Designing a minibinder against Cas2

The target is the CRISPR-associated endoribonuclease Cas2.

Target sequence: MLFWVIYDISDDRLRLKVSEKCKDYGLKRLQKSAFFGDMSKNSAETLAVEVEKILSDEKNTEEDCVFLLPMCKSCISKKITIGRGFDEEQFMDKFYTFFR

Starting minibinder: SNNFTDDDFVRMLLKILKKIVRGRLDEAMSLAKELKRRLRESKIEEYKKQLYLAIASNLIHIVRAKKAAQ

This is the structural model for those sequences.
């Protein structure tokens, strides 16, 4: 399952820890604050828990955020499939955020 | 403009996501469409541009799905 991660974290050490965790899960850096890659839903949930633990640090601010979002593979190939073995609408409705 | 960068993409993307979380779906839709326009006009590398456009299209689908569920 394809996921992407984007974050806005003010503390340099916390930001580094989040980026290293994304790499540990096999995600590839798109740019300074964005990662993309293939992982299972279970791995994405575990990554979410680990990022939450990193952000429980006292240097975390209320403005800090991390978004972990699923993406259908067809969106990357410029092909969108709806109502087949990969239901893009159900996939798009299941998206994860940490700080609301 | 011709100077739309990867940093500009990330800033707009975060802004759109925050609006989605806050339930400001019409604003999020408008920004996501503007993001796609800025990406198409940008000089960002083609493979990155296609990935960024796919991400922006994902957001539009998310917004549409959330509106339809009301």
């Amino acid at each position: 399952m394809l996921f992407w991660v984007i974050y806005d974290i003010s503390d340099d050490r916390l930001r580094l820890k989040v980026s290293e965790k994304c790499k540990d899960y096999g995600l590839k850096r798109l740019q300074k604050s964005a990662f993309f890659g293939d992982m299972s839903k279970n791995s994405a949930e575990t990554l979410a828990v680990e990022v939450e633990k990193i952000l429980s640090d006292e240097k975390n601010t209320e403005e800090d955020c991390v978004f972990l979002l699923p993406m259908c593979k067809s969106c990357i190939s410029k092909k969108i499939t709806i109502g087949r073995g990969f239901d893009e609408e159900q996939f798009m409705d299941k998206f994860y955020t940490f700080f609301r | 403009s011709n100077n739309f960068t990867d940093d500009d993409f990330v800033r707009m993307l975060l802004k759109i996501l925050k609006k989605i979380v806050r339930g400001r779906l019409d604003e999020a839709m408008s920004l996501a469409k503007e993001l796609k326009r800025r990406l198409r006009e940008s000089k960002i590398e083609e493979y990155k541009k296609q990935l960024y456009l796919a991400i922006a299209s994902n957001l539009i689908h998310i917004v549409r799905a959330k509106k339809a569920a009301q």

All structures and effects described here come from a structure prediction model, not from measurement, and real binding may differ.

Step 1. Mutating the binder's Leu14 to Lys, in helix 1, left predicted affinity about the same. Leucine had rested against the target's Ile6, Asp8 and Phe67. Lysine kept Ile6 and Asp8 and hydrogen-bonded to the backbone of Tyr7, but lost Phe67. The polar gain may have offset the hydrophobic loss. The starting design remained the reference, the best design so far.

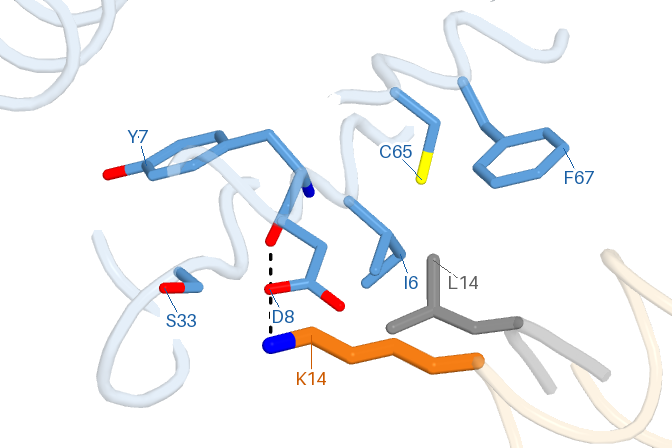
Leu14 to Lys near target Ile6, Tyr7, Asp8 and Phe67, with the old side chain gray, the new one orange and target residues blue. Only one of the repeated predictions is pictured each time, with dashes for its possible hydrogen bonds; the text counts only contacts that most of the models share.

Step 2. With Leu51 to Met and Ile62 to Gln, both in helix 3, computed binding went down. Met51 kept leucine's contacts with the target's Phe36 and Ile76 and added Trp4. Ile62 had lain against target Met92 and Phe95, whereas polar glutamine only grazed Met92. That lost packing is a plausible cause, though neither mutation was tested alone, and neither was kept.

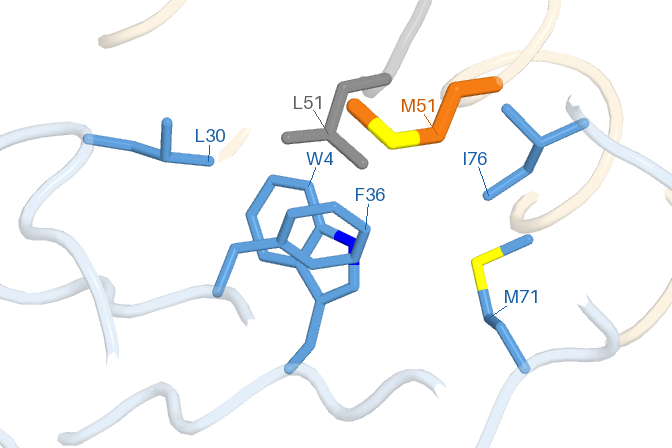
Leu51 to Met among target Trp4, Leu30, Phe36 and Ile76.

Step 3. Leu13 to Met, in helix 1, came out ahead in the prediction. Leucine had touched the target's Trp4 and Ile6, and methionine touched only Ile6, so the contacts do not explain the gain. A flexible, unbranched side chain may simply have fitted this hydrophobic surface more easily. The Met13 design became the reference.

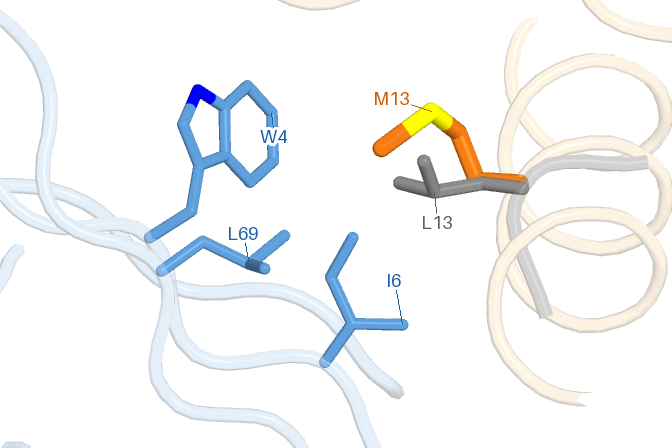
Leu13 to Met beside target Trp4, Ile6 and Leu69.

Step 4. Asn58 to Arg, in helix 3, was expected to reduce affinity. In the reference, asparagine only brushed the target's Met71 and Cys72. The longer arginine lay against Met71 and Met92, but this fuller contact brought no benefit, perhaps because a large charged group was hard to accommodate in that arrangement. The reference was unchanged.

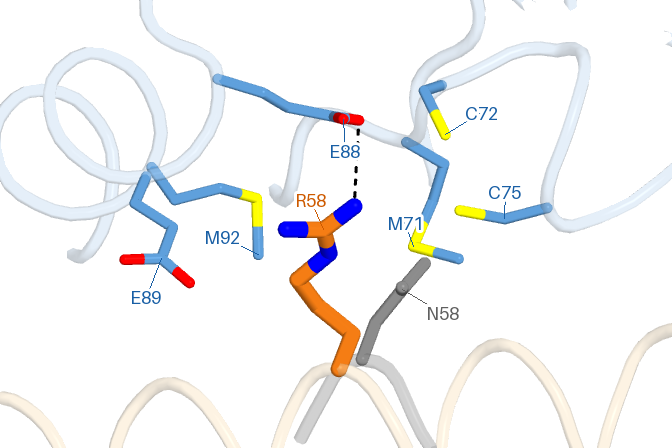
Asn58 to Arg near target Met71, Cys72 and Met92.

Step 5. Ile55 to Leu, in helix 3, made little difference to computed binding. Both side chains sat against the target's Trp4 and Met71. The two are hydrophobic isomers that differ in where they branch, and the site appeared to accept either shape. The reference kept isoleucine.

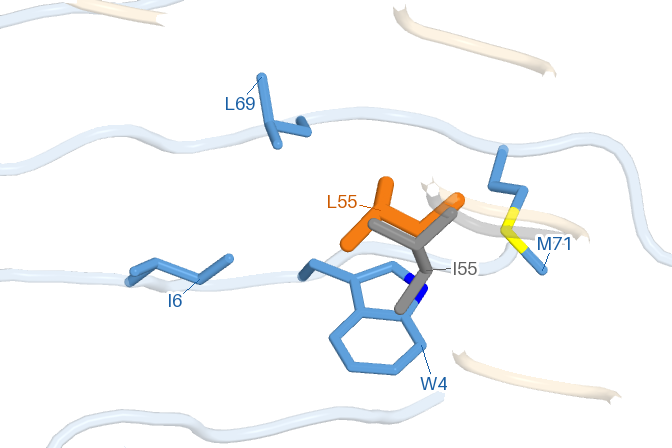
Ile55 to Leu next to target Trp4 and Met71.

Step 6. Leu17 to Val, Ile55 to Asp and Asn58 to Asp together made predicted affinity far lower. The model could not place this binder reliably, so its contacts are unknown. Leu17, in helix 1, had covered the target's Phe67 and Leu69, and Ile55 had covered Trp4 and Met71. Shortening one and charging the other could each have weakened hydrophobic packing, and Asp58 added more charge nearby. All were discarded.

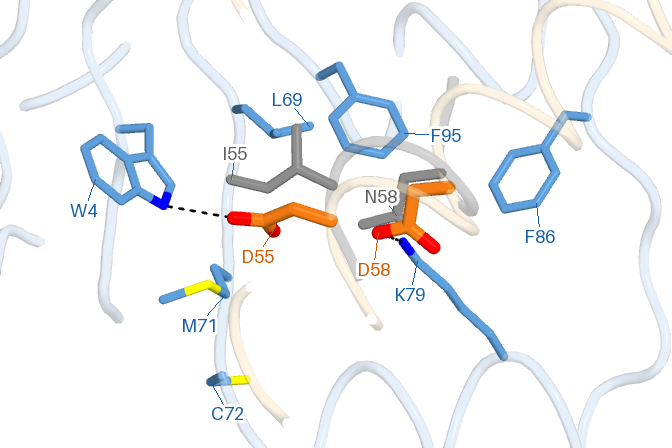
Ile55 to Asp and Asn58 to Asp, with target Trp4, Leu69, Met71 and Cys72.

Step 7. The pair Ile55 to Leu and Asn58 to Leu came out behind in the prediction and was set aside. Leu55 still met the target's Trp4 and Met71. Leu58 exchanged asparagine's faint contacts for the rings of target Phe86 and Phe91, and binder Leu51 picked up target Ile76. Since Leu55 alone had been neutral, Leu58 or the pairing was probably responsible, although the contacts do not show why.

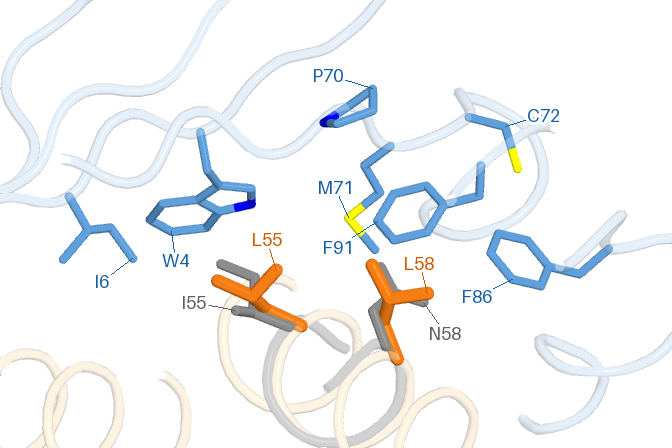
Ile55 to Leu and Asn58 to Leu, with target Trp4, Met71, Phe86 and Phe91.

Step 8. Computed binding went down sharply with Leu17 to Glu and Lys18 to Ile, in helix 1. Glu17 kept the target's Phe67 but lost Leu69, bringing a carboxylate to a nonpolar patch. Ile18 reached Phe67 but gave up lysine's salt bridge with target Asp8. Either loss could have been costly, and the reference kept both original residues.

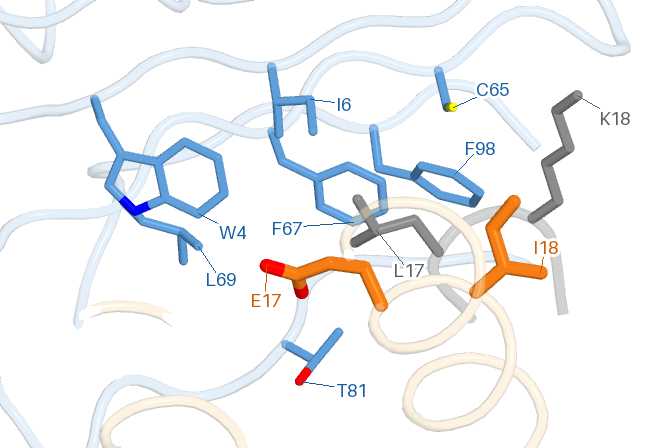
Leu17 to Glu and Lys18 to Ile near target Ile6, Phe67 and Leu69.

Step 9. Leu17 to Ala, combined with His61 to Asp in helix 3, was expected to reduce affinity greatly. Alanine still touched the target's Phe67 but no longer reached Leu69, and binder Lys18 gained contact with Phe67. Position 61 stayed peripheral, grazing target Glu88 before and Met92 after. The lost bulk at position 17 seems the likelier cause, though it was not isolated. Neither mutation was carried forward.

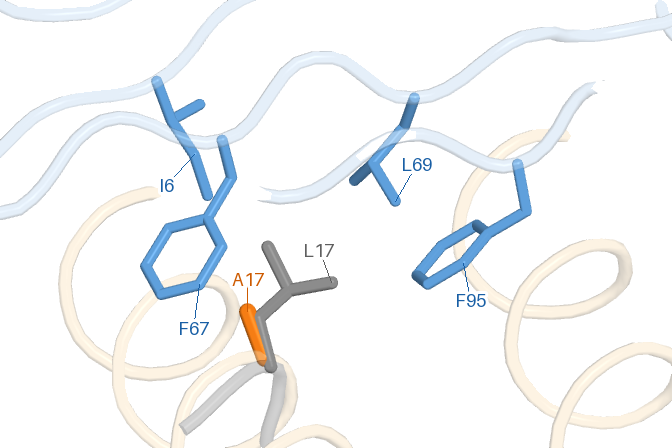
Leu17 to Ala facing target Phe67 and Leu69.

Step 10. When Ile55 to Leu and Asn58 to Arg were made together, predicted affinity was higher. The binder settled into a different position. Leu55 rested on the target's Trp4, Arg58 took over the contact with Met71, and binder Asp7 gained a hydrogen bond to target Gln31. Separately, these mutations had been neutral and unfavorable, so the benefit belonged to the combination. Leucine may have permitted a seating that suited arginine. This design became the reference.

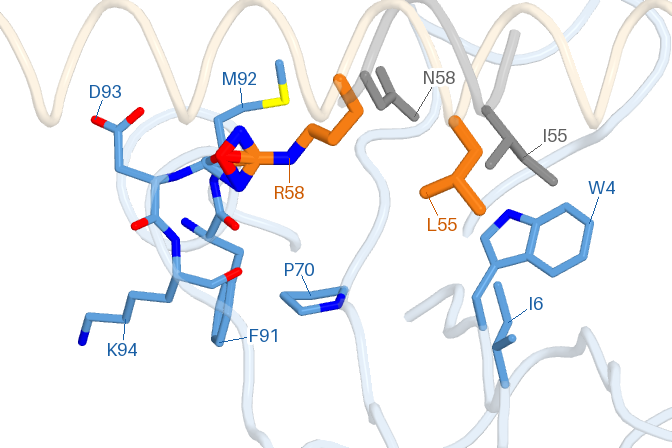
Ile55 to Leu and Asn58 to Arg, with target Trp4, Ile6, Pro70 and Met92.

Step 11. Phe9 to Val in helix 1, with Ala54 to Gly and His61 to Glu in helix 3, was expected to enhance affinity. Valine gave up phenylalanine's contact with the target's Trp4, position 54 still only skimmed Met71, and position 61 had no consistent partner. The gains appeared elsewhere, as binder Val10, Met13 and Leu51 met target Ala34, Ile6 and Leu30, respectively. Removing bulk may have let the helices sit closer, but no single mutation can be credited. All three entered the reference.

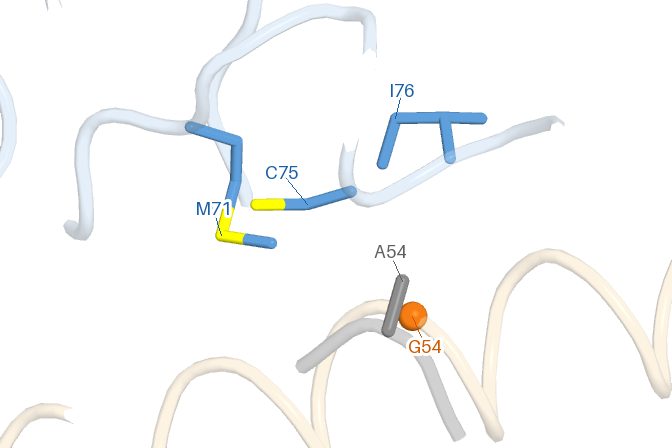
Ala54 to Gly near target Met71, Cys75 and Ile76.

Step 12. Asp6 to Met and Lys18 to Glu, both in helix 1, came out far behind in the prediction, and no dependable binding arrangement emerged. Asp6 had lain against the target's Gln31, and Lys18 had formed a salt bridge with Asp8. Glutamate would turn that attraction into repulsion, a plausible explanation, though Met6 may have contributed. Both were dropped.

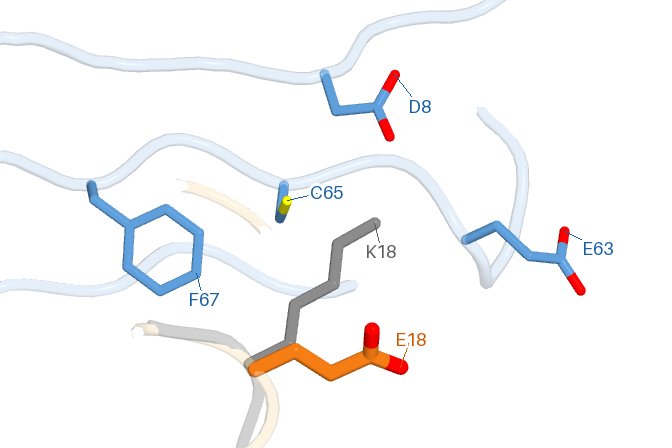
Lys18 to Glu near target Asp8 and Glu63, with the variant laid onto the reference pose.

Step 13. Predicted affinity was essentially unchanged by Asp7 to Asn, in helix 1. Asparagine preserved the hydrogen bond to the target's Gln31, suggesting that this position needed a polar group but not a charge. Binder Arg58 also gained a hydrogen bond to the backbone of target Cys75, without evident benefit. Asp7 stayed.

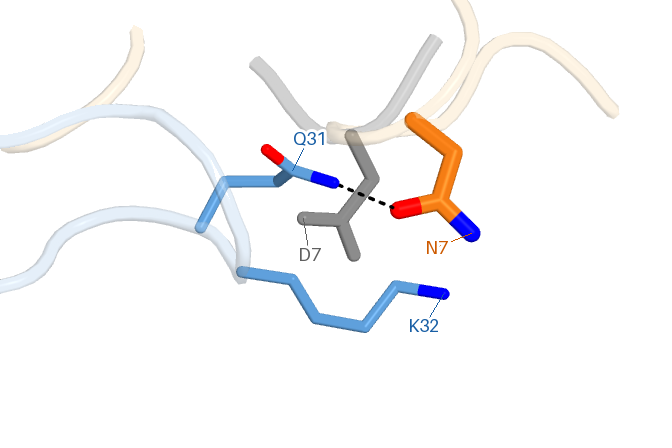
Asp7 to Asn beside target Gln31 and Lys32.

Step 14. Tyr47 to Arg, in helix 3, came out about level with the reference and was not adopted. Tyrosine had made no lasting contact with the target. Arginine brought its positive charge near target Lys28, while binder Lys48 gained contact with target Leu30. The repulsion may have been weak at this edge of the interface, or offset by the new packing.

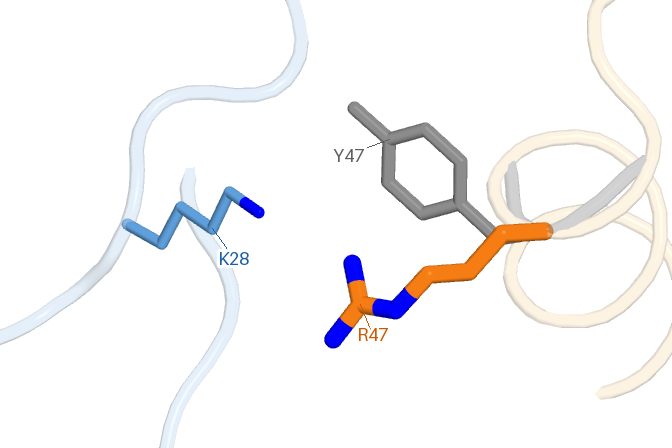
Tyr47 to Arg near target Lys28, with the old binder laid onto the new pose.

Step 15. Asp6 to Tyr in helix 1, with Lys48 to Phe and Gln50 to Glu in helix 3, sent computed binding far down. The mutated positions kept much the same contacts: Tyr6 met the target's Gln31, Phe48 grazed Leu30, and Glu50 had no partner. The binder as a whole moved, however. Its Tyr52 gained a hydrogen bond to Gln31, but Asp7 lost its own, Val10 traded target Ala34 for Ile6, and Arg58 left Met71. The new rings may have forced a poorer seating. The reference stood.

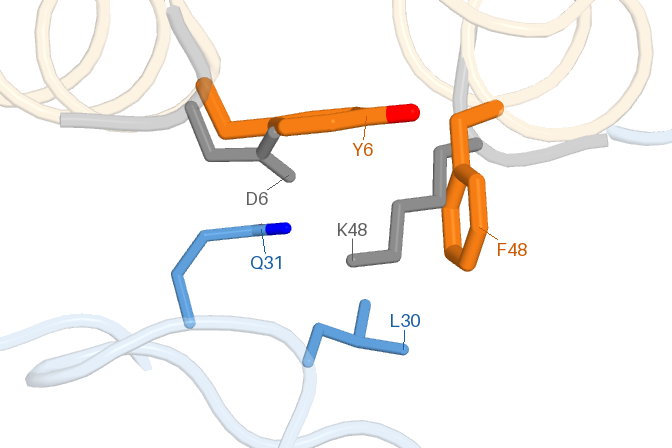
Asp6 to Tyr and Lys48 to Phe, with target Leu30 and Gln31.

Step 16. Gly54 to Arg, in helix 3, had no clear effect on predicted affinity. Arginine lay against the target's Met71, which glycine had scarcely reached, while binder Met13 lost target Ile6. The changes may have cancelled, and the position evidently did not require a small residue. Glycine was retained.

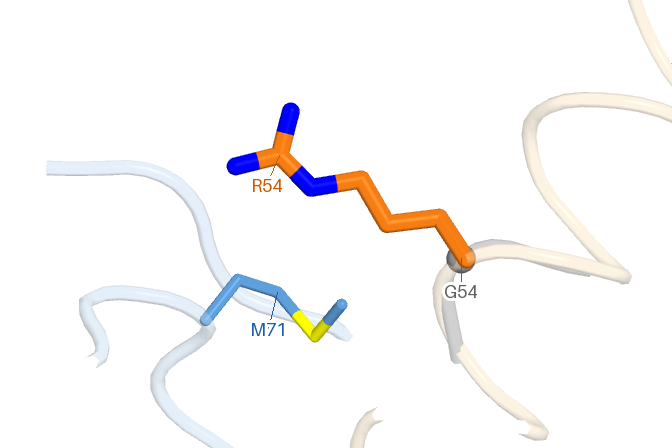
Gly54 to Arg beside target Met71, with the old binder laid onto the new pose.

Step 17. Predicted affinity was lower with Leu51 to Tyr, in helix 3. Tyrosine met the same target residues as leucine: Trp4, Leu30 and Phe36. Elsewhere, binder Leu55 gained target Ile6 and Val10 lost Ala34. The larger, rigid ring and its hydroxyl may have fitted this hydrophobic site less well and disturbed the surrounding packing. Leu51 remained.

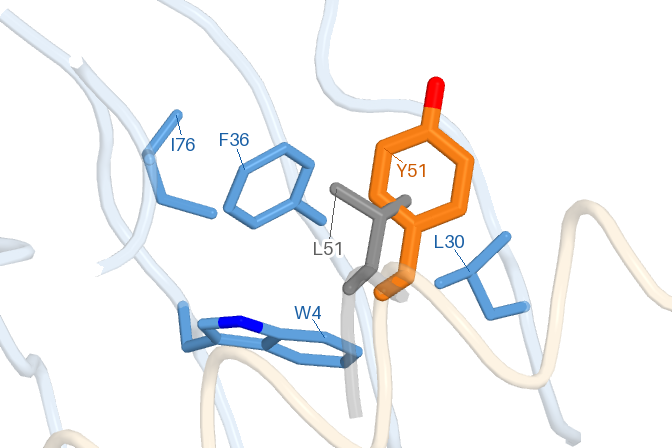
Leu51 to Tyr among target Trp4, Leu30 and Phe36.

Step 18. Leu55 to Ile, Arg58 to Asn and Ile60 to Met, all in helix 3, came out behind in the prediction. Ile55 touched the target's Met71 as well as Trp4, Asn58 hydrogen-bonded to the backbone of Pro70, and position 60 stayed off the interface. The binder shifted, with Val10 losing target Ala34 and Leu51 losing Trp4. Undoing the pair from step 10 probably accounted for the decline, although Met60 was not tested alone. None was kept.

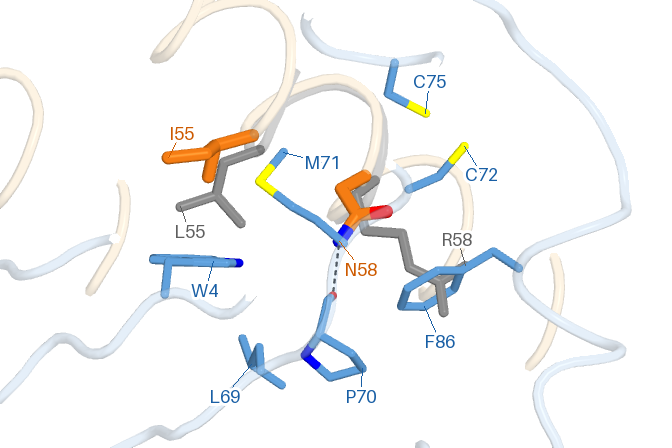
Leu55 to Ile and Arg58 to Asn, with target Trp4, Pro70 and Met71.

Step 19. Leu14 to Asp and Leu17 to Met in helix 1, with Tyr52 to Arg in helix 3, were expected to reduce affinity severely, and the model found no trustworthy placement. Leu14 had spanned the target's Ile6, Tyr7, Asp8 and Phe67, Leu17 had covered Phe67 and Leu69, and Tyr52 had met Trp4 and Leu30. Aspartate at position 14 could be repelled by Asp8, unlike the lysine tolerated in step 1, and Arg52 would bring charge to a nonpolar surface. The effects could not be separated, and all were discarded.

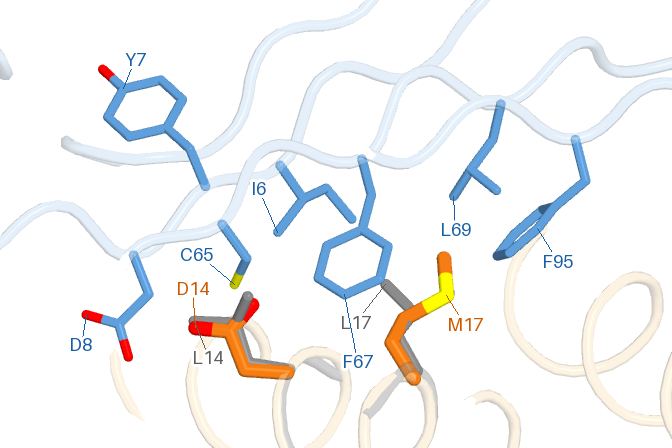
Leu14 to Asp and Leu17 to Met near target Asp8, Phe67 and Leu69, with the variant laid onto the reference pose.

The best design overall was the reference from step 11, carrying Phe9 to Val, Leu13 to Met, Ala54 to Gly, Ile55 to Leu, Asn58 to Arg and His61 to Glu. Its predicted affinity was far higher than that of the start, and its interface was modelled with confidence.

Final sequence: SNNFTDDDVVRMMLKILKKIVRGRLDEAMSLAKELKRRLRESKIEEYKKQLYLGLASRLIEIVRAKKAAQ

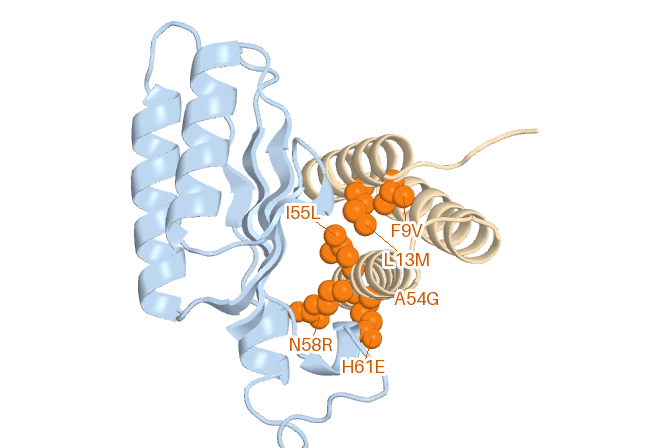
The final complex, with the target pale blue, the binder pale orange and side chains that differ from the start as orange spheres.

The predictions favored a binder that covered the hydrophobic face of the target's strands with medium-sized nonpolar side chains. In helix 1, Val10, Met13, Leu14, Leu17 and Val21 covered target Ala34, Ile6, Phe67, Leu69 and Phe99. In helix 3, Leu51, Tyr52 and Leu55 gathered around target Trp4, with Leu30 and Phe36 alongside. Arginine at position 58, against target Met71, was favored only together with Leu55. Polar contacts completed the interface: a positive charge at position 18 opposite target Asp8, and Asp or Asn at position 7 for a hydrogen bond to Gln31. Positions 47 and 54 tolerated arginine.

The predictions disfavored tyrosine at position 51 and, in the pairing tested, leucine at 58. Every variant that replaced Leu17, Lys18 or Asp6, or put aspartate at 14 or 55, had far lower computed binding, though each carried other mutations too. The pattern argued for keeping the nonpolar surface filled without crowding it, and for keeping negative charge away from that surface and from target Asp8.